Minibinder design against a Reichenbachiella hemoglobin-like flavoprotein

A phenylalanine on a target helix lies at the middle of this site, facing the strands of a 74-residue minibinder. The target is a hemoglobin-like flavoprotein from Reichenbachiella, possibly just one domain of it. All structures and binding effects here are computed predictions, with no experimental measurements behind them.

Target sequence: MKELTSREIQVLKKSWKDMAPRLHEMTACFYNNLYSIDRALVPSFSDQLAMYKQADKALYSIGFLIASLENLLIANAGIRKIFSEYGATHKKIKLSDSSKVIKAFILAAKSTLRDEWSNETSICWYRLFTILLELLNNRMTYTRPEHLRI

Starting binder: MKNVAERQVGGITLQAAWDPDIDTIYVAVFDEEYDDLYMYKTPAEASTERELRRAFRRAFREALRAYRRYRAAQ

Computed backbone of the complex, before any changes:
Amino acid sequence: MKELTSREIQVLKKSWKDMAPRLHEMTACFYNNLYSIDRALVPSFSDQLAMYKQADKALYSIGFLIASLENLLIANAGIRKIFSEYGATHKKIKLSDSSKVIKAFILAAKSTLRDEWSNETSICWYRLFTILLELLNNRMTYTRPEHLRI
Amino acid sequence: MKNVAERQVGGITLQAAWDPDIDTIYVAVFDEEYDDLYMYKTPAEASTERELRRAFRRAFREALRAYRRYRAAQ
């Protein structure tokens, strides 16, 4: 598996800083995009508040991922649980549907951030999600590092 | 300086990551008994590895306490 470069990490961290204050706006756009791609993947939210509660969990989860960029192999268990929680919330979403979810996300970020979002940014986020999917498919052996214990 | 850490307390696993650009530790809490993820964040400044290890230990204690309150309220 090819690691993220220093430039790619810089792009991801910068775009996350731009994205985080607007996550609620992006969440609505994300679900609209996902509906257009495959409406079976979109959950039935009872109201806008329920959707925003999901967005808040996503905010902390993405913050965790961004903070983990230099150590993705070590953060494997947390990454797996984040994807598992997403699947539980969105019922019957399989790993094979991940390309649709990734596309919906990148389109939402692009439409929300407009001129602050570049083609390079899209490529970096696509690369990140590809690496995360490879981790989930157990392409790399997870070993619990002793140095992570306090 | 390593910016990630992990702690296990019984069936609960806590994984933390420190973002020095915004002085924040994020903690992912997952419990083998339940089928959801609890996320926690707390401010954390550190200039040395010793300070960072201390900040992680504090973040884990806070996250576990917050998680247990969350679970009790369910």

That phenylalanine is target Phe64. Below, mutated residues belong to the binder and the residues they contact belong to the target. Each candidate is built on and compared with the current lead, initially the starting binder.

Ala16→Lys changes a residue on the second strand that just grazes Phe64. The modelled interface deteriorates sharply. No reliable bound arrangement emerges, perhaps because a long, charged side chain fits poorly where a methyl group sat.

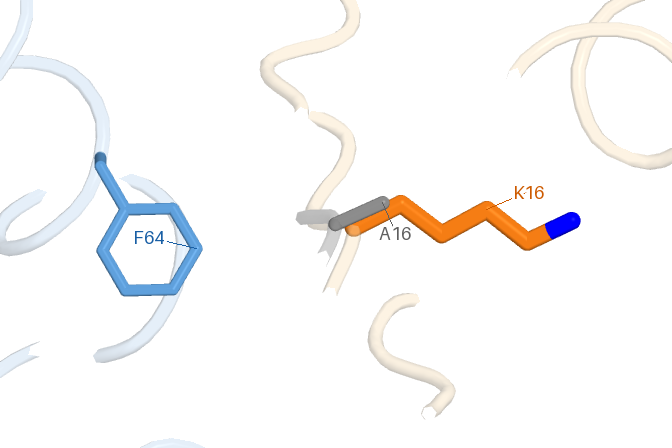
Ala16→Lys near target Phe64, with the old side chain gray, the new one orange and target residues blue. In every panel, a dashed line is a polar contact in that particular model; the description keeps to bonds found in a majority of the models.

Leu37→Gln alters a loop residue that rests against Lys81, Ile82 and Glu85 and hydrogen-bonds through its backbone to Lys57 and Glu85. The modelled interface deteriorates. Glutamine keeps only the Lys81 contact, and binder Asp35 loses its salt bridge to that lysine. An amide is probably a poor substitute for leucine against nonpolar Ile82.

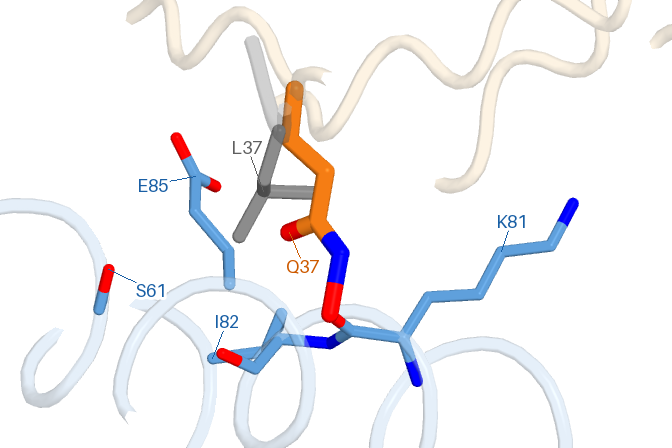
Leu37→Gln with target Ser61, Lys81, Ile82 and Glu85.

Tyr26→His comes together with Asp36→Glu. The tyrosine, on the third strand, lies over Tyr60, Gly63 and Phe64, while the loop aspartate only brushes Lys81 and Glu85. The pair makes the modelled interface much worse, with no dependable placement of the binder. A smaller, more polar ring may cover this patch badly, but the effects cannot be separated.

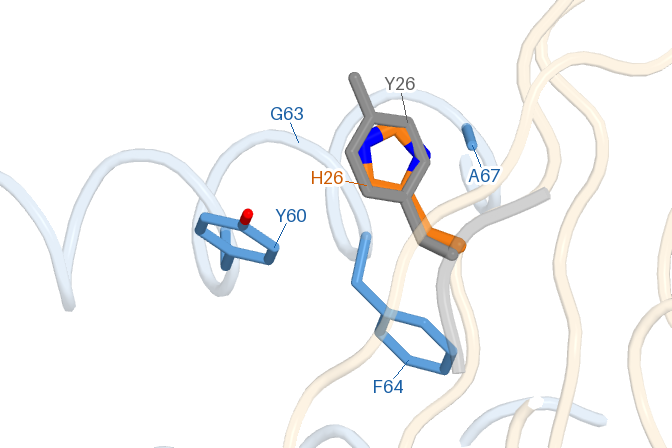
Tyr26→His with target Tyr60, Gly63, Phe64 and Ala67.

Ala17→Tyr replaces a second-strand methyl group nestled among Phe64, Ala67 and Ser68. A large deterioration of the modelled interface follows. The complex cannot be predicted with confidence, which suggests that the strand runs too close to the helix to admit a ring.

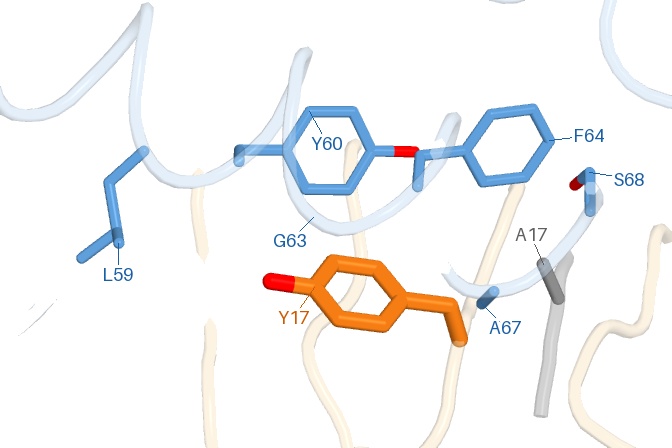
Ala17→Tyr with nearby target residues, including Phe64, Ala67 and Ser68.

Ala16→Glu puts an acid at the position that skims Phe64. The modelled interface deteriorates severely. Glutamate finds no lasting partner, and contacts shift elsewhere, with binder Lys2 leaving His147 and binder Ile22 reaching Lys17. Since both charges fare badly, the likely trouble is added size or charge of either sign.

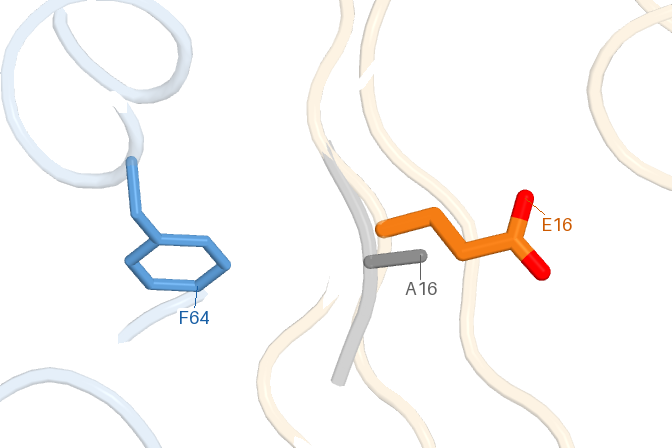
Ala16→Glu beside target Phe64.

Ala28→Tyr enlarges a third-strand residue that sits against Phe64. Here the modelled interface becomes far poorer. No convincing complex is found, plausibly because the tyrosine needs space that the target already fills.

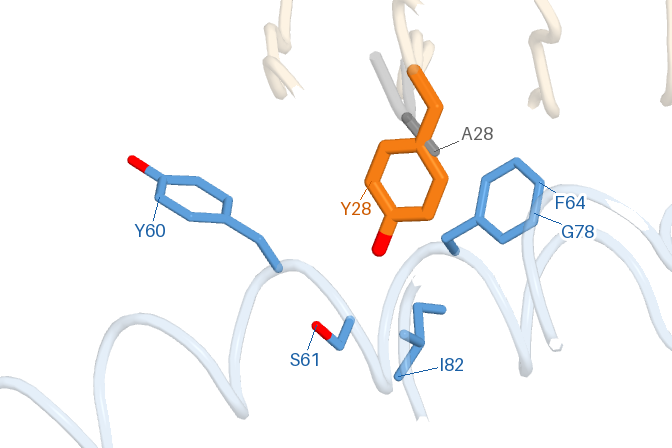
Ala28→Tyr with target Tyr60, Ser61, Phe64, Gly78 and Ile82.

Tyr26→Phe removes only the hydroxyl from the ring covering Tyr60, Gly63 and Phe64. The modelled interface deteriorates greatly, and the binder's position becomes uncertain. The starting contacts show no hydrogen bond from this hydroxyl to the target, so they do not explain the loss.

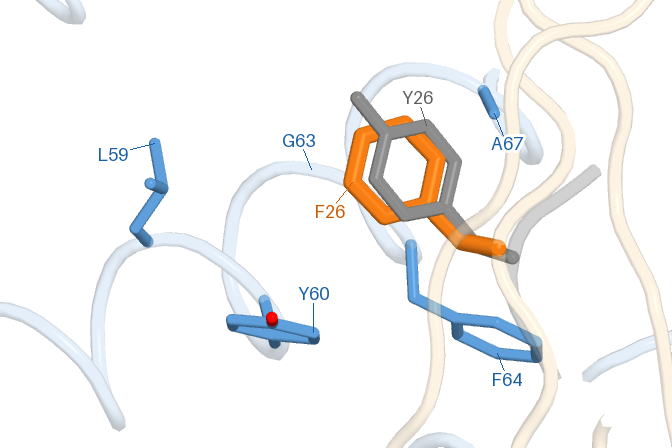
Tyr26→Phe with target Leu59, Tyr60, Gly63, Phe64 and Ala67.

Leu37→Arg introduces a positive charge where leucine meets Lys81, Ile82 and Glu85. The result is a much poorer modelled interface, without a trustworthy docking position. Arginine could in principle pair with Glu85, but it also brings length and charge near Lys57 and Lys81 and gives up leucine's compact nonpolar surface.

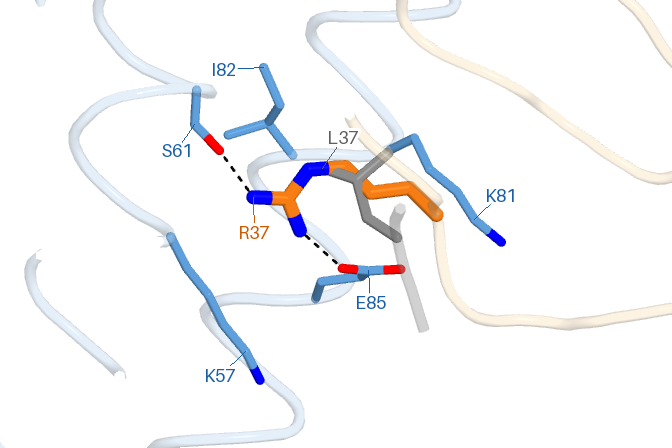
Leu37→Arg with target Lys57, Ser61, Lys81, Ile82 and Glu85.

Lys2→Arg keeps the charge of an N-terminal loop residue that leans on His147. The modelled interface deteriorates steeply. No reliable complex remains to inspect, and the original contact does not account for so large an effect from a conservative swap.

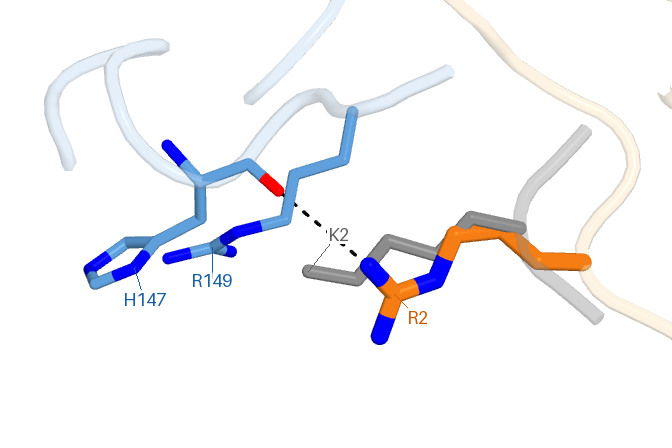
Lys2→Arg with target His147 and Arg149.

Leu37→Asn places a short amide at the loop position facing Lys81, Ile82 and Glu85. The modelled interface suffers a large deterioration. Asparagine holds no consistent contact, and the salt bridge from binder Asp35 to Lys81 disappears. Glutamine, arginine and asparagine all fall short of leucine, pointing to a need for hydrophobic character here.

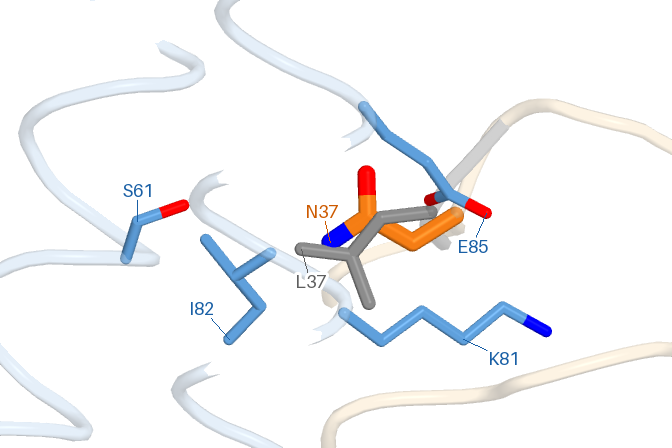
Leu37→Asn with target Ser61, Lys81, Ile82 and Glu85.

Gln8→Arg changes a first-strand residue in marginal contact with Arg144. The modelled interface is much worse for it. The binder has no well-defined position, and repulsion between the arginines is one possible cause.

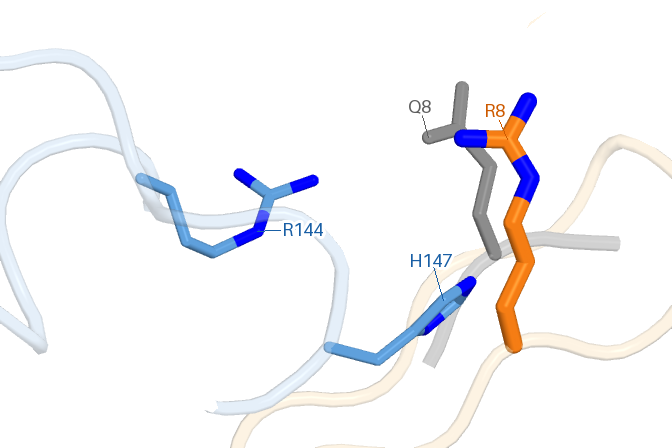
Gln8→Arg with target Arg144 and His147.

Ala5→Leu, on the first strand, is paired with Phe56→Leu, on the helix. Both original residues touch Ile150 at the end of the target chain. The modelled interface deteriorates. Neither leucine keeps a stable target contact, so the pair probably reshapes the recess that holds Ile150, though neither can be blamed alone.

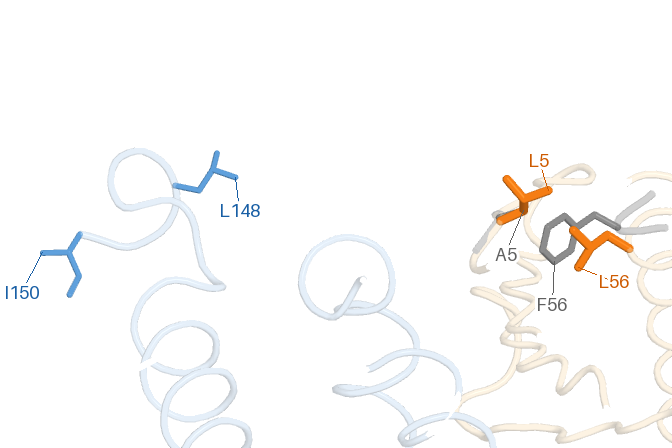
Ala5→Leu and Phe56→Leu with target Leu148 and Ile150.

Asp35→Glu lengthens the loop acid that forms a salt bridge with Lys81, while Arg57→Phe replaces a helix residue lying against Ile150. Together they cause the modelled interface to deteriorate. The glutamate only grazes Lys81, the phenylalanine makes no persistent contact, and binder Leu37 slips from Lys57 and Glu85. Either mutation could be responsible.

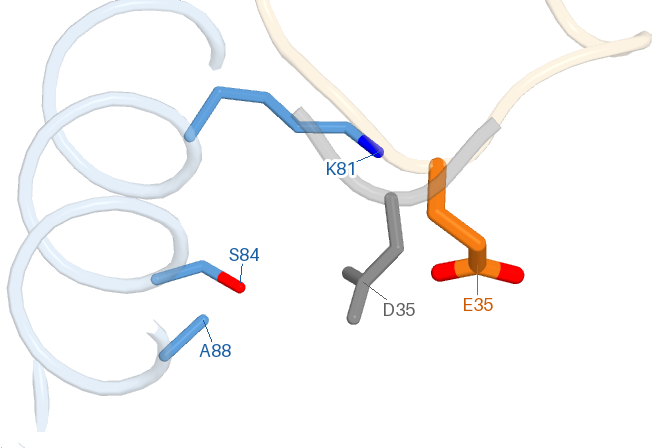
Asp35→Glu with target Lys81, Ser84 and Ala88.

Val4→Met changes a first-strand residue tucked among Asn71, Ile74 and Leu148. The modelled interface deteriorates heavily, leaving no credible bound arrangement. Short, branched valine favors strand geometry and may fill this space better than a long, flexible chain.

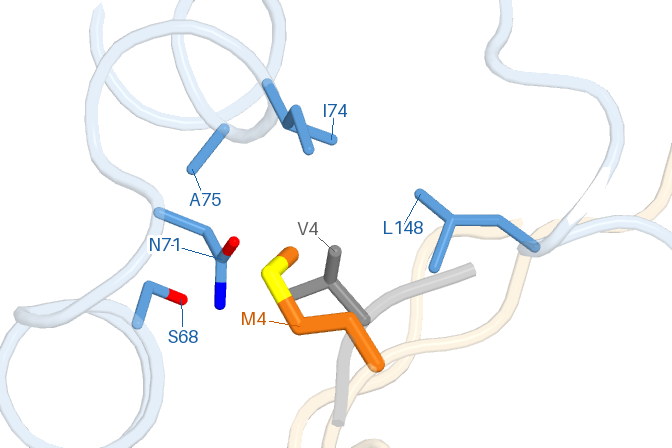
Val4→Met with target Ser68, Asn71, Ile74, Ala75 and Leu148.

Lys2→Met is combined with Asp21→Gln. The lysine rests on His147, and the aspartate, in a loop, scarcely reaches Lys13. The modelled interface improves, and this candidate becomes the current lead. Methionine settles against Ile74, glutamine against Lys13, and binder Ile22 against Lys17, although binder Leu37 loses its hydrogen bond to Glu85. Methionine plausibly suits nonpolar Ile74 and glutamine offers more reach, but the credit belongs to the pair.

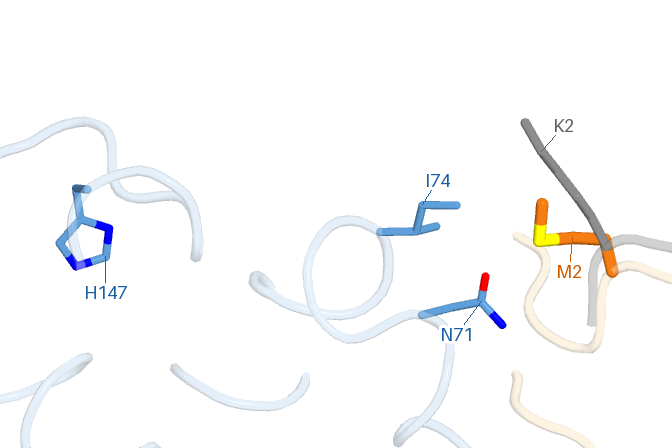
Lys2→Met with target Asn71, Ile74 and His147.

Pro20→Ser changes a loop residue that has no regular contact with the target. An improvement in the modelled interface follows, and serine is carried into the current lead. It makes no stable contact either, but binder Ala5 gains contact with Ile150, and binder Glu6 and Arg7 hydrogen-bond to that residue's backbone. The effect appears indirect, perhaps through a more flexible loop letting the strands settle differently.

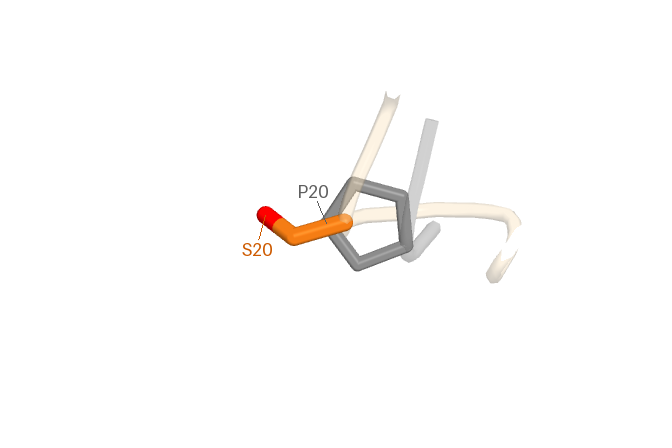
Pro20→Ser, with no target residue close enough to be drawn.

Gln15→Phe replaces a second-strand residue that touches Phe64 and hydrogen-bonds to the backbone of Gly78. The modelled interface improves, so the mutation joins the current lead. The ring lies against Phe64, Ala77, Gly78 and Lys81. Binder Ala28 shifts from Phe64 to Ile82, and binder Tyr26 gains a hydrogen bond to target Trp16. Small alanine and glycine residues probably leave a shallow hollow where aromatic packing outweighs the lost hydrogen bond.

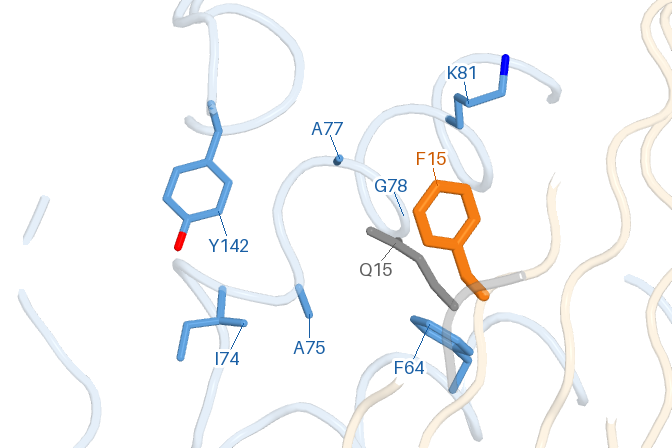
Gln15→Phe with nearby target residues, including Phe64, Ala77, Gly78 and Lys81.

The best design overall carries Lys2→Met, Gln15→Phe, Pro20→Ser and Asp21→Gln. Its modelled interface is confidently predicted and greatly improved over the start.

Final binder: MMNVAERQVGGITLFAAWDSQIDTIYVAVFDEEYDDLYMYKTPAEASTERELRRAFRRAFREALRAYRRYRAAQ

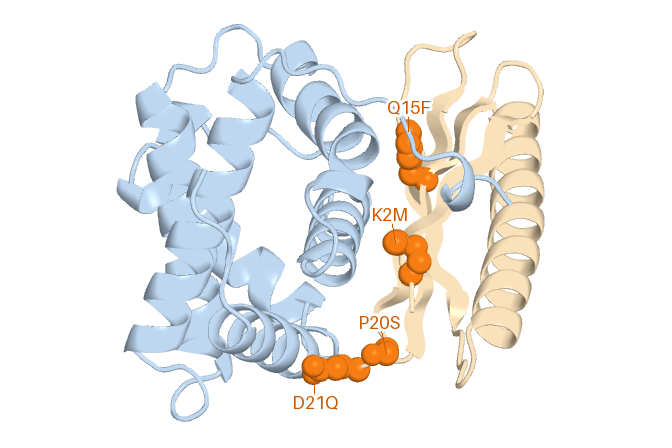
The whole final complex, with the target pale blue, the binder pale orange and side chains that differ from the start as orange spheres.

The predictions favor a binder that surrounds target Phe64 with aromatic rings in specific places: phenylalanine at binder position 15, over target Ala77 and Gly78, and tyrosine at 26, over target Tyr60 and Gly63. Binder positions 16, 17 and 28 do best as alanine, and 37 as leucine against target Ile82.

Toward the target's tail, they favor keeping binder Val4 beside target Asn71, binder Glu6 paired with target Arg144 and the tail's backbone, and binder Ala5, Phe56, Arg57 and Phe60 around target Ile150. Serine is preferred to proline at binder position 20, while binder Met2 and Gln21 are supported as a pair. The changes to avoid in the binder are large rings at 17 or 28, long charged side chains at 16, polar residues at 37, arginine at 2 or 8, methionine at 4, and loss of the Tyr26 hydroxyl.